# Side-chain replacements in a nanobody against AF_1724

The starting design was a 119-residue nanobody (VHH) modelled against AF_1724, an uncharacterized protein from Archaeoglobus fulgidus. All structures and changes in binding described here were computed, not measured.

Target sequence: MEEKFRNCILGLAVGDALGMPVEGLSIENIRQLYGEVRDFLPSPYGDLNAGEWTDDTEQMVVLAESILETVYFDPENFAERLKRWFLETNSRRIGPSSTKAISNLMRGVHWTRAGVFSDTCGAAMRVAPIGLVYHFSLNLVERYAEISARVTHTGTAAIGGAVAVAVAIACNVLDFSDEEMLEEVLRRVEAYDNLLAEKIRYANEISDRDVEYAVEKLGNSISSLDVVPMAFYSYFAGKDFEESLIKAVNAGGDADSIAAICGAIKGAKGFAIPERWLEGLKDREFLEELATKLYELHMRIVKLT

Starting nanobody: QVQLQESGGGLVQAGGSLRLSCAASGYIDDEDTMGWYRQAPGKEREFVAAIGSGGDTYYADSVKGRFTISRDNAKNTVYLQMNSLKPEDTAVYYCAAMYNENNTYTEYWGQGTQVTVSS

Predicted complex (target, then binder):
Amino acid sequence: MEEKFRNCILGLAVGDALGMPVEGLSIENIRQLYGEVRDFLPSPYGDLNAGEWTDDTEQMVVLAESILETVYFDPENFAERLKRWFLETNSRRIGPSSTKAISNLMRGVHWTRAGVFSDTCGAAMRVAPIGLVYHFSLNLVERYAEISARVTHTGTAAIGGAVAVAVAIACNVLDFSDEEMLEEVLRRVEAYDNLLAEKIRYANEISDRDVEYAVEKLGNSISSLDVVPMAFYSYFAGKDFEESLIKAVNAGGDADSIAAICGAIKGAKGFAIPERWLEGLKDREFLEELATKLYELHMRIVKLT
Amino acid sequence: QVQLQESGGGLVQAGGSLRLSCAASGYIDDEDTMGWYRQAPGKEREFVAAIGSGGDTYYADSVKGRFTISRDNAKNTVYLQMNSLKPEDTAVYYCAAMYNENNTYTEYWGQGTQVTVSS
């Protein structure tokens, strides 16, 4: 169980760092510039070194530290931590919807009203700690994922995307089969956004097709309607962690979010991360310690119940 | 469009106080946050303090309890009262204004004011 927590957190960060250099590029642009991305690269904009991650991993850390402090998810604590993070981070890769919502929080708008009507994937990309800590109750995982999304996003695909990712992680920690996990995800996501549920189902159906076909059918924009289904496609299409992450990164578009989500879900299943990626990952020891703290928190919660 | 002018920097002995001011001109936005950042030689810029249009304040841990940010909305001016200054507070202090215009996040920066704390 602890190894699944570690590989989920590390897998998210690995995916983020792998996709970072090709964010915003088409599949064709990636082929022309790199052929196939298989390893960490420095940013072409000079803002990040090879193995460094972005706001995806940073916001996941913010959420993780929030629940480590409060034990159960407290949206007021999470909102306060997001404001401090936004002011303190040197990253300027923050999504427009998250930027707007956090601006609202800084103006004193309560977290129940600060979220913006948007379907961008910022809520889904950070949600992994909820799926890990609370996996003993899929209903609690769903509720906390929804509330955590609403702090910044009110779009139905954004909320449904956060639910999908958190539930998939929880199911994988519980050793569900892919079929059982997909059933739980679809059943819950349908209540939020039918199109998202249909695209996630289709991602499984086309898992034998190549990445270019999947991008044509599912999309690769910053929308949760694209990112979340593409992350599920990549999860199903790869035989192991490495193959899934290479497919996710080379999808292009919002590649760091697609790969971060895929890496979290694949890591939660217990797939081993290639050591060469762990050796190159920024702040590996910090992320391993974070995963250990989340595991210890989970064990403390279930011991009390 | 938005211009920020810092003032109040200077040389002070450790344990002393300074008050920085930042006047904003050309400013029209209901979603603003204003604040202070600092950069010491050879270091990255770091957050010091911020105040939202609703009056909420935020401080870096290194300055909490010693620095106070305040705002005069009628003058479009933000102040940083710096007490119990330490040599490690020596830096160029930049005023920043951060706001969202039609879903476009925008940052404006002043030119900076030097604060030097002698031991």
């Amino acid at each position: 169980m602890e190894e699944k927590f570690r590989n989920c957190i590390l897998g998210l960060a690995v995916g983020d760092a792998l996709g970072m250099p090709v964010e915003g590029l088409s599949i064709e642009n990636i082929r022309q510039l790199y052929g196939e991305v298989r390893d960490f690269l420095p940013s072409p904009y000079g803002d990040l070194n090879a193995g460094e991650w972005t706001d995806d991993t940073e916001q996941m850390v913010v959420l993780a530290e929030s629940i480590l402090e409060t034990v159960y998810f407290d949206p007021e604590n999470f909102a306060e931590r997001l404001k401090r993070w936004f002011l303190e981070t040197n990253s300027r890769r923050i999504g427009p919807s998250s930027t707007k919502a956090i601006s609202n929080l800084m103006r004193g708008v309560h977290w129940t009203r600060a979220g913006v009507f948007s379907d961008t994937c910022g809520a889904a990309m950070r949600v992994a700690p909820i799926g890990l800590v609370y996996h003993f109750s899929l209903n609690l995982v769903e509720r906390y994922a929804e509330i955590s999304a609403r702090v910044t996003h009110t779009g139905t695909a954004a909320i449904g995307g956060a639910v999908a990712v958190a539930v998939a992680i929880a199911c994988n920690v519980l050793d569900f089969s892919d079929e059982e996990m997909l059933e739980e995800v679809l059943r819950r996501v349908e209540a939020y956004d039918n199109l998202l549920a249909e695209k996630i189902r289709y991602a499984n159906e086309i898992s034998d097709r190549d990445v270019e076909y999947a991008v044509e059918k599912l999309g690769n924009s910053i929308s949760s309607l694209d990112v979340v289904p593409m992350a599920f496609y990549s999860y199903f299409a790869g035989k192991d962690f490495e193959e899934s992450l290479i497919k996710a990164v080379n999808a292009g578009g919002d590649a760091d979010s697609i790969a971060a989500i895929c890496g979290a879900i694949k890591g939660a299943k217990g797939f081993a991360i290639p050591e060469r990626w762990l050796e190159g990952l920024k702040d590996r020891e910090f992320l391993e310690e974070l995963a250990t703290k989340l595991y210890e928190l989970h064990m403390r919660i279930v011991k009390l119940t | 469009q938005v211009q920020l002018q810092e003032s109040g920097g200077g040389l002070v002995q450790a344990g002393g106080s300074l008050r920085l001011s930042c006047a904003a001109s050309g400013y029209i936005d209901d979603e603003d946050t204003m604040g202070w950042y600092r950069q010491a030689p050879g270091k990255e810029r770091e957050f010091v303090a911020a105040i939202g249009s609703g009056g909420d304040t935020y401080y870096a841990d290194s300055v909490k309890g010693r620095f106070t940010i305040s705002r005069d909305n009628a003058k479009n001016t933000v102040y940083l009262q710096m007490n119990s200054l330490k040599p490690e507070d020596t830096a160029v202090y930049y005023c920043a204004a951060m706001y969202n215009e039609n879903n476009t996040y925008t940052e404006y920066w002043g030119q900076g004011t030097q604060v030097t704390v002698s031991s």

Numbering runs sequentially along each chain and follows no antibody scheme.

The nanobody sat on a largely helical surface, using its framework and all three binding loops (CDRs). Its Tyr37, Phe47, Ala50 and Tyr58 gathered around target Leu87. In CDR1, Glu31 and Thr33 rested against target Arg107 and Met106, respectively. In CDR3, Asn100 met target Lys100, Tyr105 lay against target Phe86 and Thr99, and Glu107 formed a salt bridge with target Arg92.

Each design was built from, and compared with, the best one so far, called the reference. All replacements were in the nanobody.

## p.Thr33Val

The predicted verdict on p.Thr33Val, in CDR1, was neutral for binding. Threonine had touched target Met106, whereas the similarly shaped but nonpolar valine met target Leu87 in a shifted pose. Binder Asp32 and Gly54 gained hydrogen bonds, but binder Glu107 lost its salt bridge, so gains and losses may have cancelled. The starting design remained the reference.

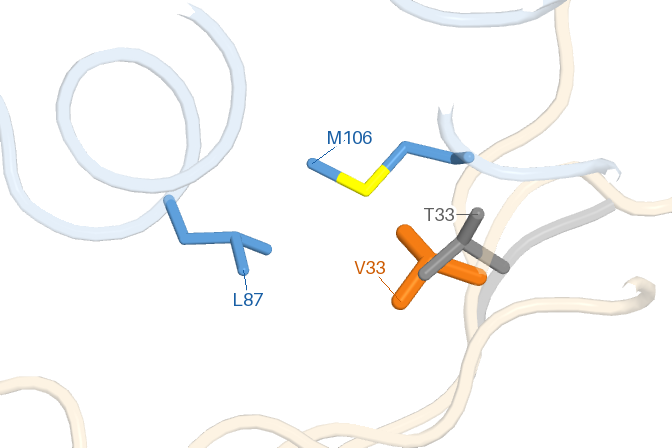
p.Thr33Val, with the old side chain in gray, the new one in orange, and target Leu87 and Met106 in blue. Here and below, any dashes link polar atoms that lie close in one sampled model; the text goes by what most predictions agree on, which may be fewer bonds.

## p.Thr33Ala

With p.Thr33Ala, the modelled interaction gained strength over the reference. Alanine only grazed target Met106, and binder Glu31 lost its packing, but neighboring Asp32 gained a hydrogen bond to target Ser103 and a salt bridge with target Arg107. A side chain smaller than threonine or valine may have let the loop settle more favorably. Ala33 was carried forward.

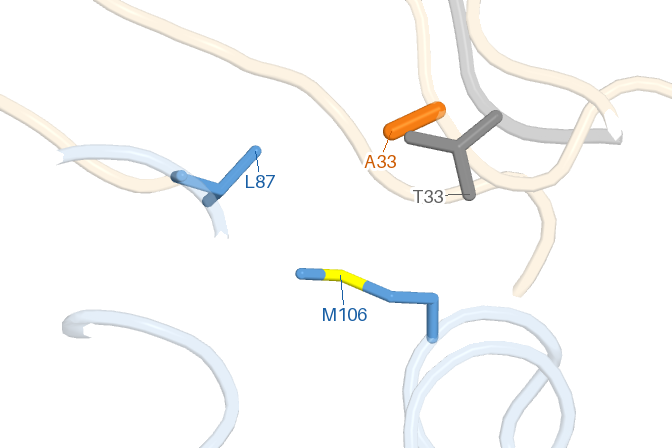
p.Thr33Ala beside target Leu87 and Met106.

## p.Gly52Asp

In CDR2, p.Gly52Asp probably made the nanobody a looser partner, by prediction. Glycine had hardly reached target Met106, while aspartate packed against it and paired with target Lys83. However, binder Met98 lost contact with target Leu87, and the binder's Glu107 salt bridge disappeared. Stripping water from a charge beside methionine may also have been costly. The replacement was dropped.

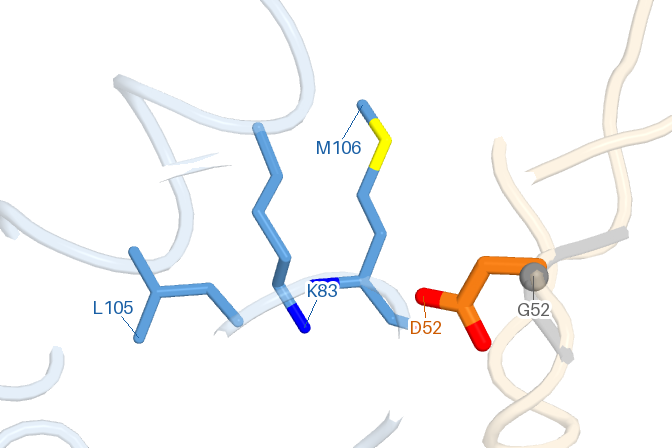
p.Gly52Asp with target Lys83, Leu105 and Met106.

## p.Asp30Trp

The CDR1 replacement p.Asp30Trp was computed to be neutral for binding. Aspartate had used its backbone to hydrogen-bond with target Arg107, whereas tryptophan found no lasting contact despite its size. New hydrogen bonds from binder Asn100 and Asn103 may have compensated. The reference stayed as it was.

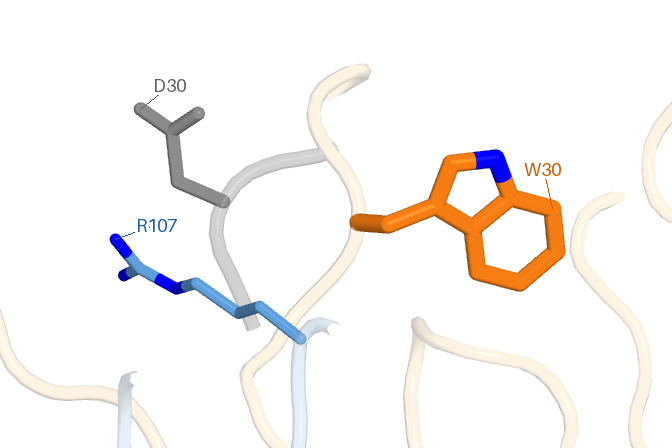
p.Asp30Trp and target Arg107.

## p.Gly52Thr

The predicted interaction gained a great deal of strength with p.Gly52Thr. Where glycine had offered almost nothing, threonine packed against target Met106 and hydrogen-bonded to its backbone. Binder Tyr58 also gained a hydrogen bond to target Glu80. Threonine's methyl and uncharged hydroxyl plausibly suited this mix of greasy side chain and polar backbone better than aspartate had. This design became the reference.

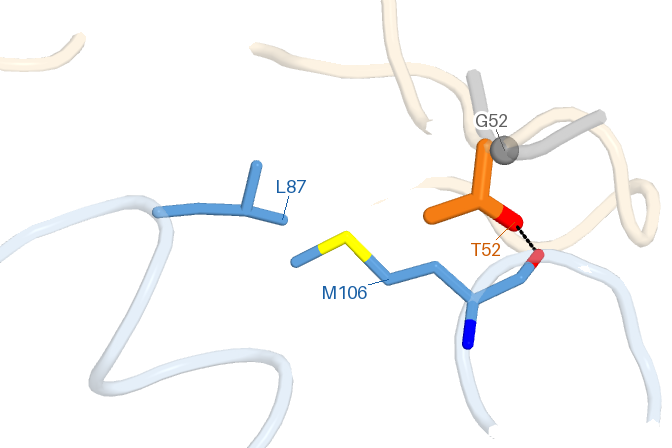
p.Gly52Thr with target Leu87 and Met106.

## p.Ala50Asp + p.Asn100Tyr

Carrying p.Ala50Asp + p.Asn100Tyr, the nanobody was predicted to be a far looser partner. In the reference, CDR2's Ala50 had touched target Leu87, and CDR3's Asn100 had touched target Ser103. The new design could not be placed reliably, leaving no trustworthy contacts to compare. Charge against leucine or excess bulk in CDR3 could have been responsible, but neither was tested alone. Both were discarded.

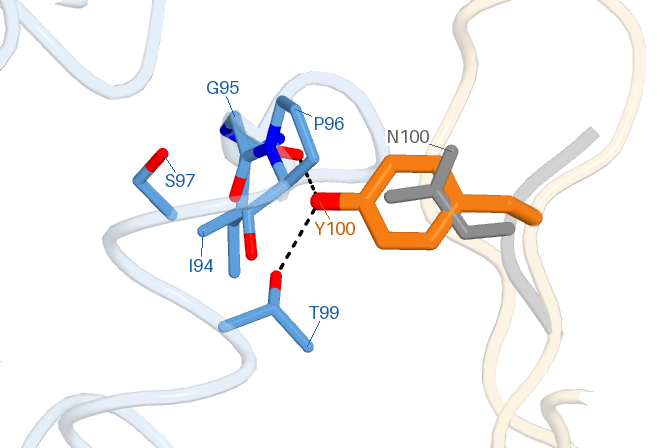
p.Asn100Tyr, with the old binder laid onto the new pose, and target Ile94, Gly95, Pro96, Ser97 and Thr99.

## p.Gly54Tyr + p.Asn100Gln

The pair p.Gly54Tyr + p.Asn100Gln was destabilizing for modelled binding. In CDR2, tyrosine hydrogen-bonded to target Lys83 and lay across target Met106, Arg107 and Gly108. Glutamine went beyond asparagine's packing to hydrogen-bond with target Lys100, Ser103 and Asn104. Yet glycine's backbone bond to target Met106 was gone, as was binder Thr52's hold on that residue. Those losses may have outweighed the additions, and neither replacement was kept.

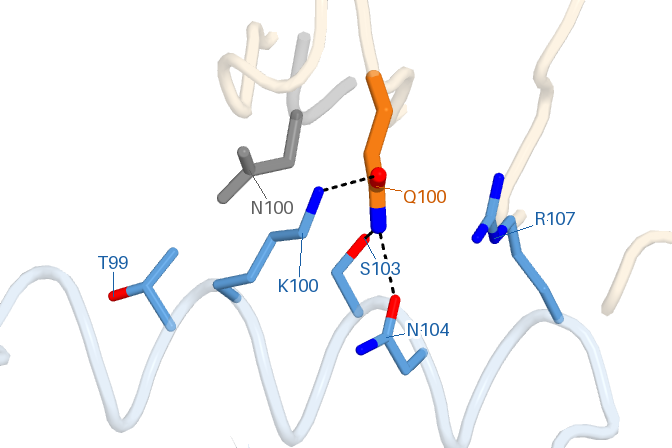
p.Asn100Gln among target Thr99, Lys100, Ser103, Asn104 and Arg107.

## p.Ala33Val + p.Asn100Ser

With p.Ala33Val + p.Asn100Ser, the computed interaction lost much strength against the reference. Valine pressed on target Met106, which alanine had only brushed, while serine gave up asparagine's packing on target Ser103. Binder Asp32 also lost hold of that target serine, although binder Glu31 gained a salt bridge with target Arg107. Poorer contact around target Ser103 may explain the result, but the replacements' effects could not be separated. The reference stood.

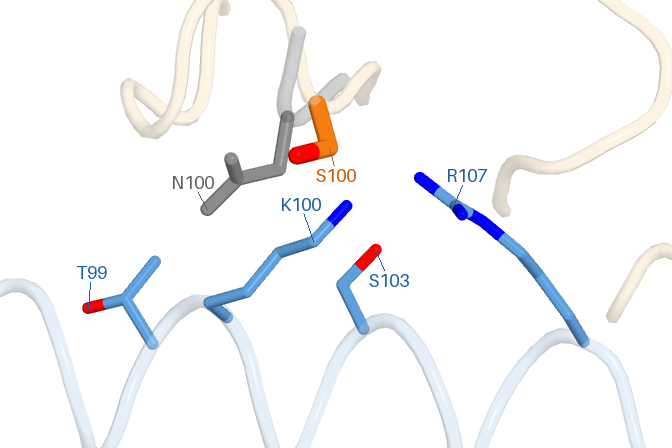
p.Asn100Ser with target Thr99, Lys100, Ser103 and Arg107.

## p.Glu31Ser + p.Asn100Thr

Given p.Glu31Ser + p.Asn100Thr, the nanobody was expected to be a tighter partner. In CDR1, serine skimmed target Arg107 just as glutamate had. In CDR3, threonine kept the packing on target Ser103 and added a hydrogen bond to it. That bond was a plausible contributor, though neither replacement was isolated. Both were carried forward.

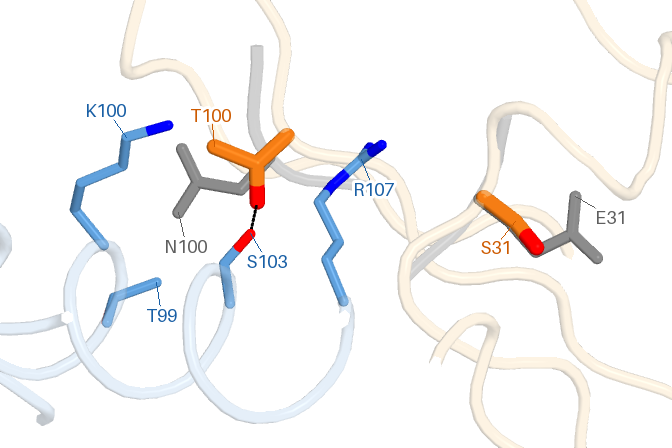
p.Glu31Ser + p.Asn100Thr with target Thr99, Lys100, Ser103 and Arg107.

## p.Ser53Val + p.Asn103Ser

The prediction for p.Ser53Val + p.Asn103Ser was a slight destabilization of binding. Both original residues had made only glancing contact. Valine in CDR2 now leaned on target Arg107, and serine in CDR3 on target Pro96. Meanwhile, binder Tyr105 traded target Thr99 for Arg92, and binder Glu44 lost its hydrogen bond to target Asn90, perhaps tipping the balance. The pair was set aside.

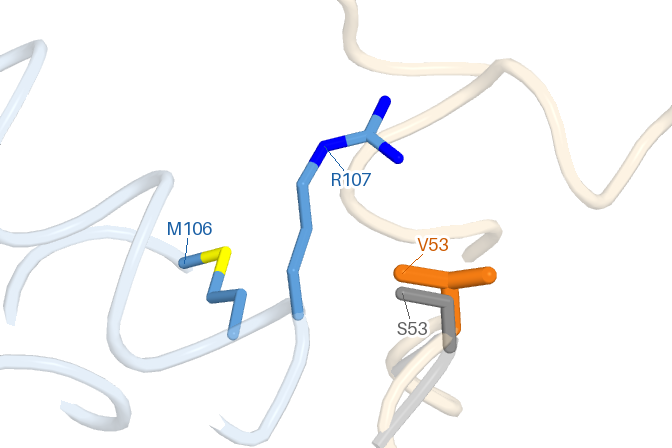
p.Ser53Val beside target Met106 and Arg107.

## p.Asp32Ser

The p.Asp32Ser design roughly kept the predicted binding strength of the reference. Serine preserved this CDR1 position's packing on target Ser103 and Met106, but lost the hydrogen bond to the former and the salt bridge with target Arg107. Those polar contacts may have been worth little overall, or new packing by binder Ala33 may have offset them. Aspartate was retained.

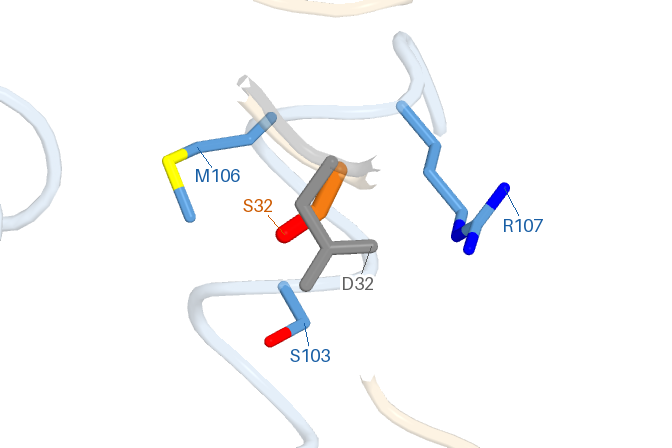
p.Asp32Ser with target Ser103, Met106 and Arg107.

## p.Asn102Gly + p.Asn103Tyr

In CDR3, p.Asn102Gly + p.Asn103Tyr made a slightly tighter partner in the model. Neither asparagine had engaged the target much. Glycine merely brushed target Lys100, but tyrosine spread over target Pro96, Ser97, Lys100 and Val116. An aromatic ring suits such nonpolar surfaces as proline, valine and the stem of lysine, and glycine may have helped the loop turn. Although binder Glu44 lost its hydrogen bond, this design became the reference.

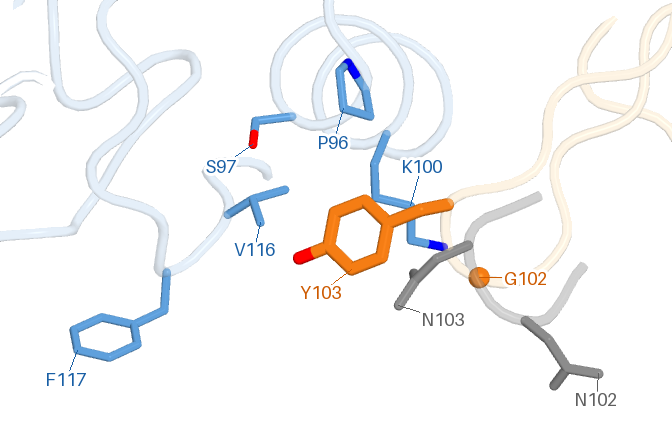
p.Asn102Gly + p.Asn103Tyr with target Pro96, Ser97, Lys100, Val116 and Phe117.

## p.Asp32Asn

The replacement p.Asp32Asn was computed to destabilize binding. Asparagine kept aspartate's contacts with target Ser103 and Met106, but exchanged the salt bridge to target Arg107 for a hydrogen bond. Lost charge alone was an unconvincing cause, since uncharged serine had been tolerated in the previous reference. The contacts did not explain the difference, and aspartate stayed.

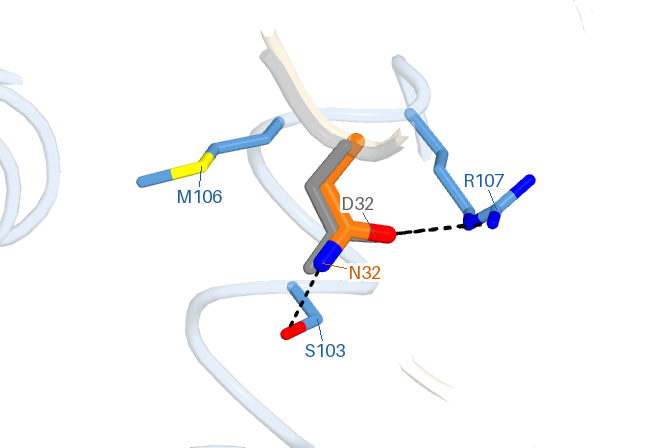
p.Asp32Asn with target Ser103, Met106 and Arg107.

## p.Asp30Tyr + p.Thr100His

With p.Asp30Tyr + p.Thr100His, the modelled interaction lost strength against the reference. Tyrosine preserved aspartate's backbone hydrogen bond to target Arg107. Histidine still touched target Ser103, but left target Lys100 to pack on target Thr99 and bond to its backbone. Binder Met98 also lost contact with target Leu87. The larger histidine may have disturbed CDR3, though the tyrosine could have contributed. Neither was kept.

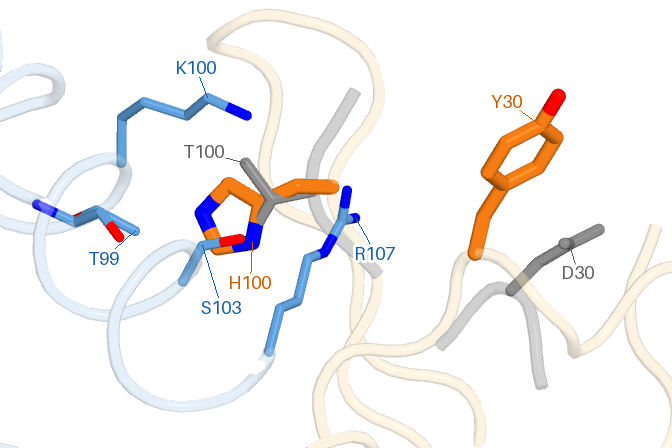
p.Asp30Tyr + p.Thr100His with target Thr99, Lys100, Ser103 and Arg107.

## The final design

The best design combined p.Glu31Ser + p.Thr33Ala + p.Gly52Thr + p.Asn100Thr + p.Asn102Gly + p.Asn103Tyr. Its predicted binding was far better than that of the start, and its interface was modelled with confidence.

Final nanobody: QVQLQESGGGLVQAGGSLRLSCAASGYIDDSDAMGWYRQAPGKEREFVAAITSGGDTYYADSVKGRFTISRDNAKNTVYLQMNSLKPEDTAVYYCAAMYTEGYTYTEYWGQGTQVTVSS

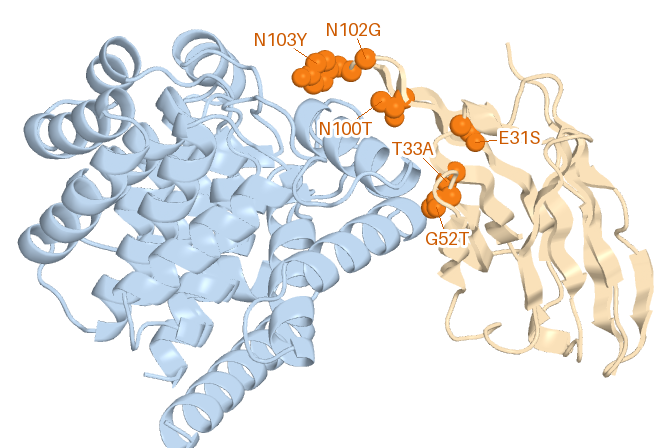
The final complex, with the target in pale blue, the binder in pale orange and side chains that differ from the start as orange spheres.

## What this target wants from a binder

The predictions favored a binder built around target Leu87 and Met106. Binder Phe47, Ala50, Tyr58 and Met98 covered the leucine, while binder Tyr37 bonded to its backbone. Near the methionine, the clearest preferences were threonine at binder position 52 and a small alanine at 33, with binder Gly54 supplying a backbone hydrogen bond. Nearby, binder Asp32, Asp56 and Asp61 paired with target Arg107, Lys83 and Arg84, respectively, although serine could stand in for the first.

In CDR3, the predictions favored a compact threonine at position 100 against target Ser103 and, more modestly, glycine and tyrosine at 102 and 103 near target Lys100 and Pro96. These preferences came from paired replacements, so they were less certain.

The predictions argued against asparagine at binder position 32 and probably aspartate at 52. Designs with aspartate at 50, tyrosine at 54, or serine or a larger residue such as glutamine, histidine or tyrosine at 100 also fared worse, always alongside another replacement. Extra contacts tended not to help predicted binding when they came at the expense of the hold on target Leu87, Ser103 or Met106.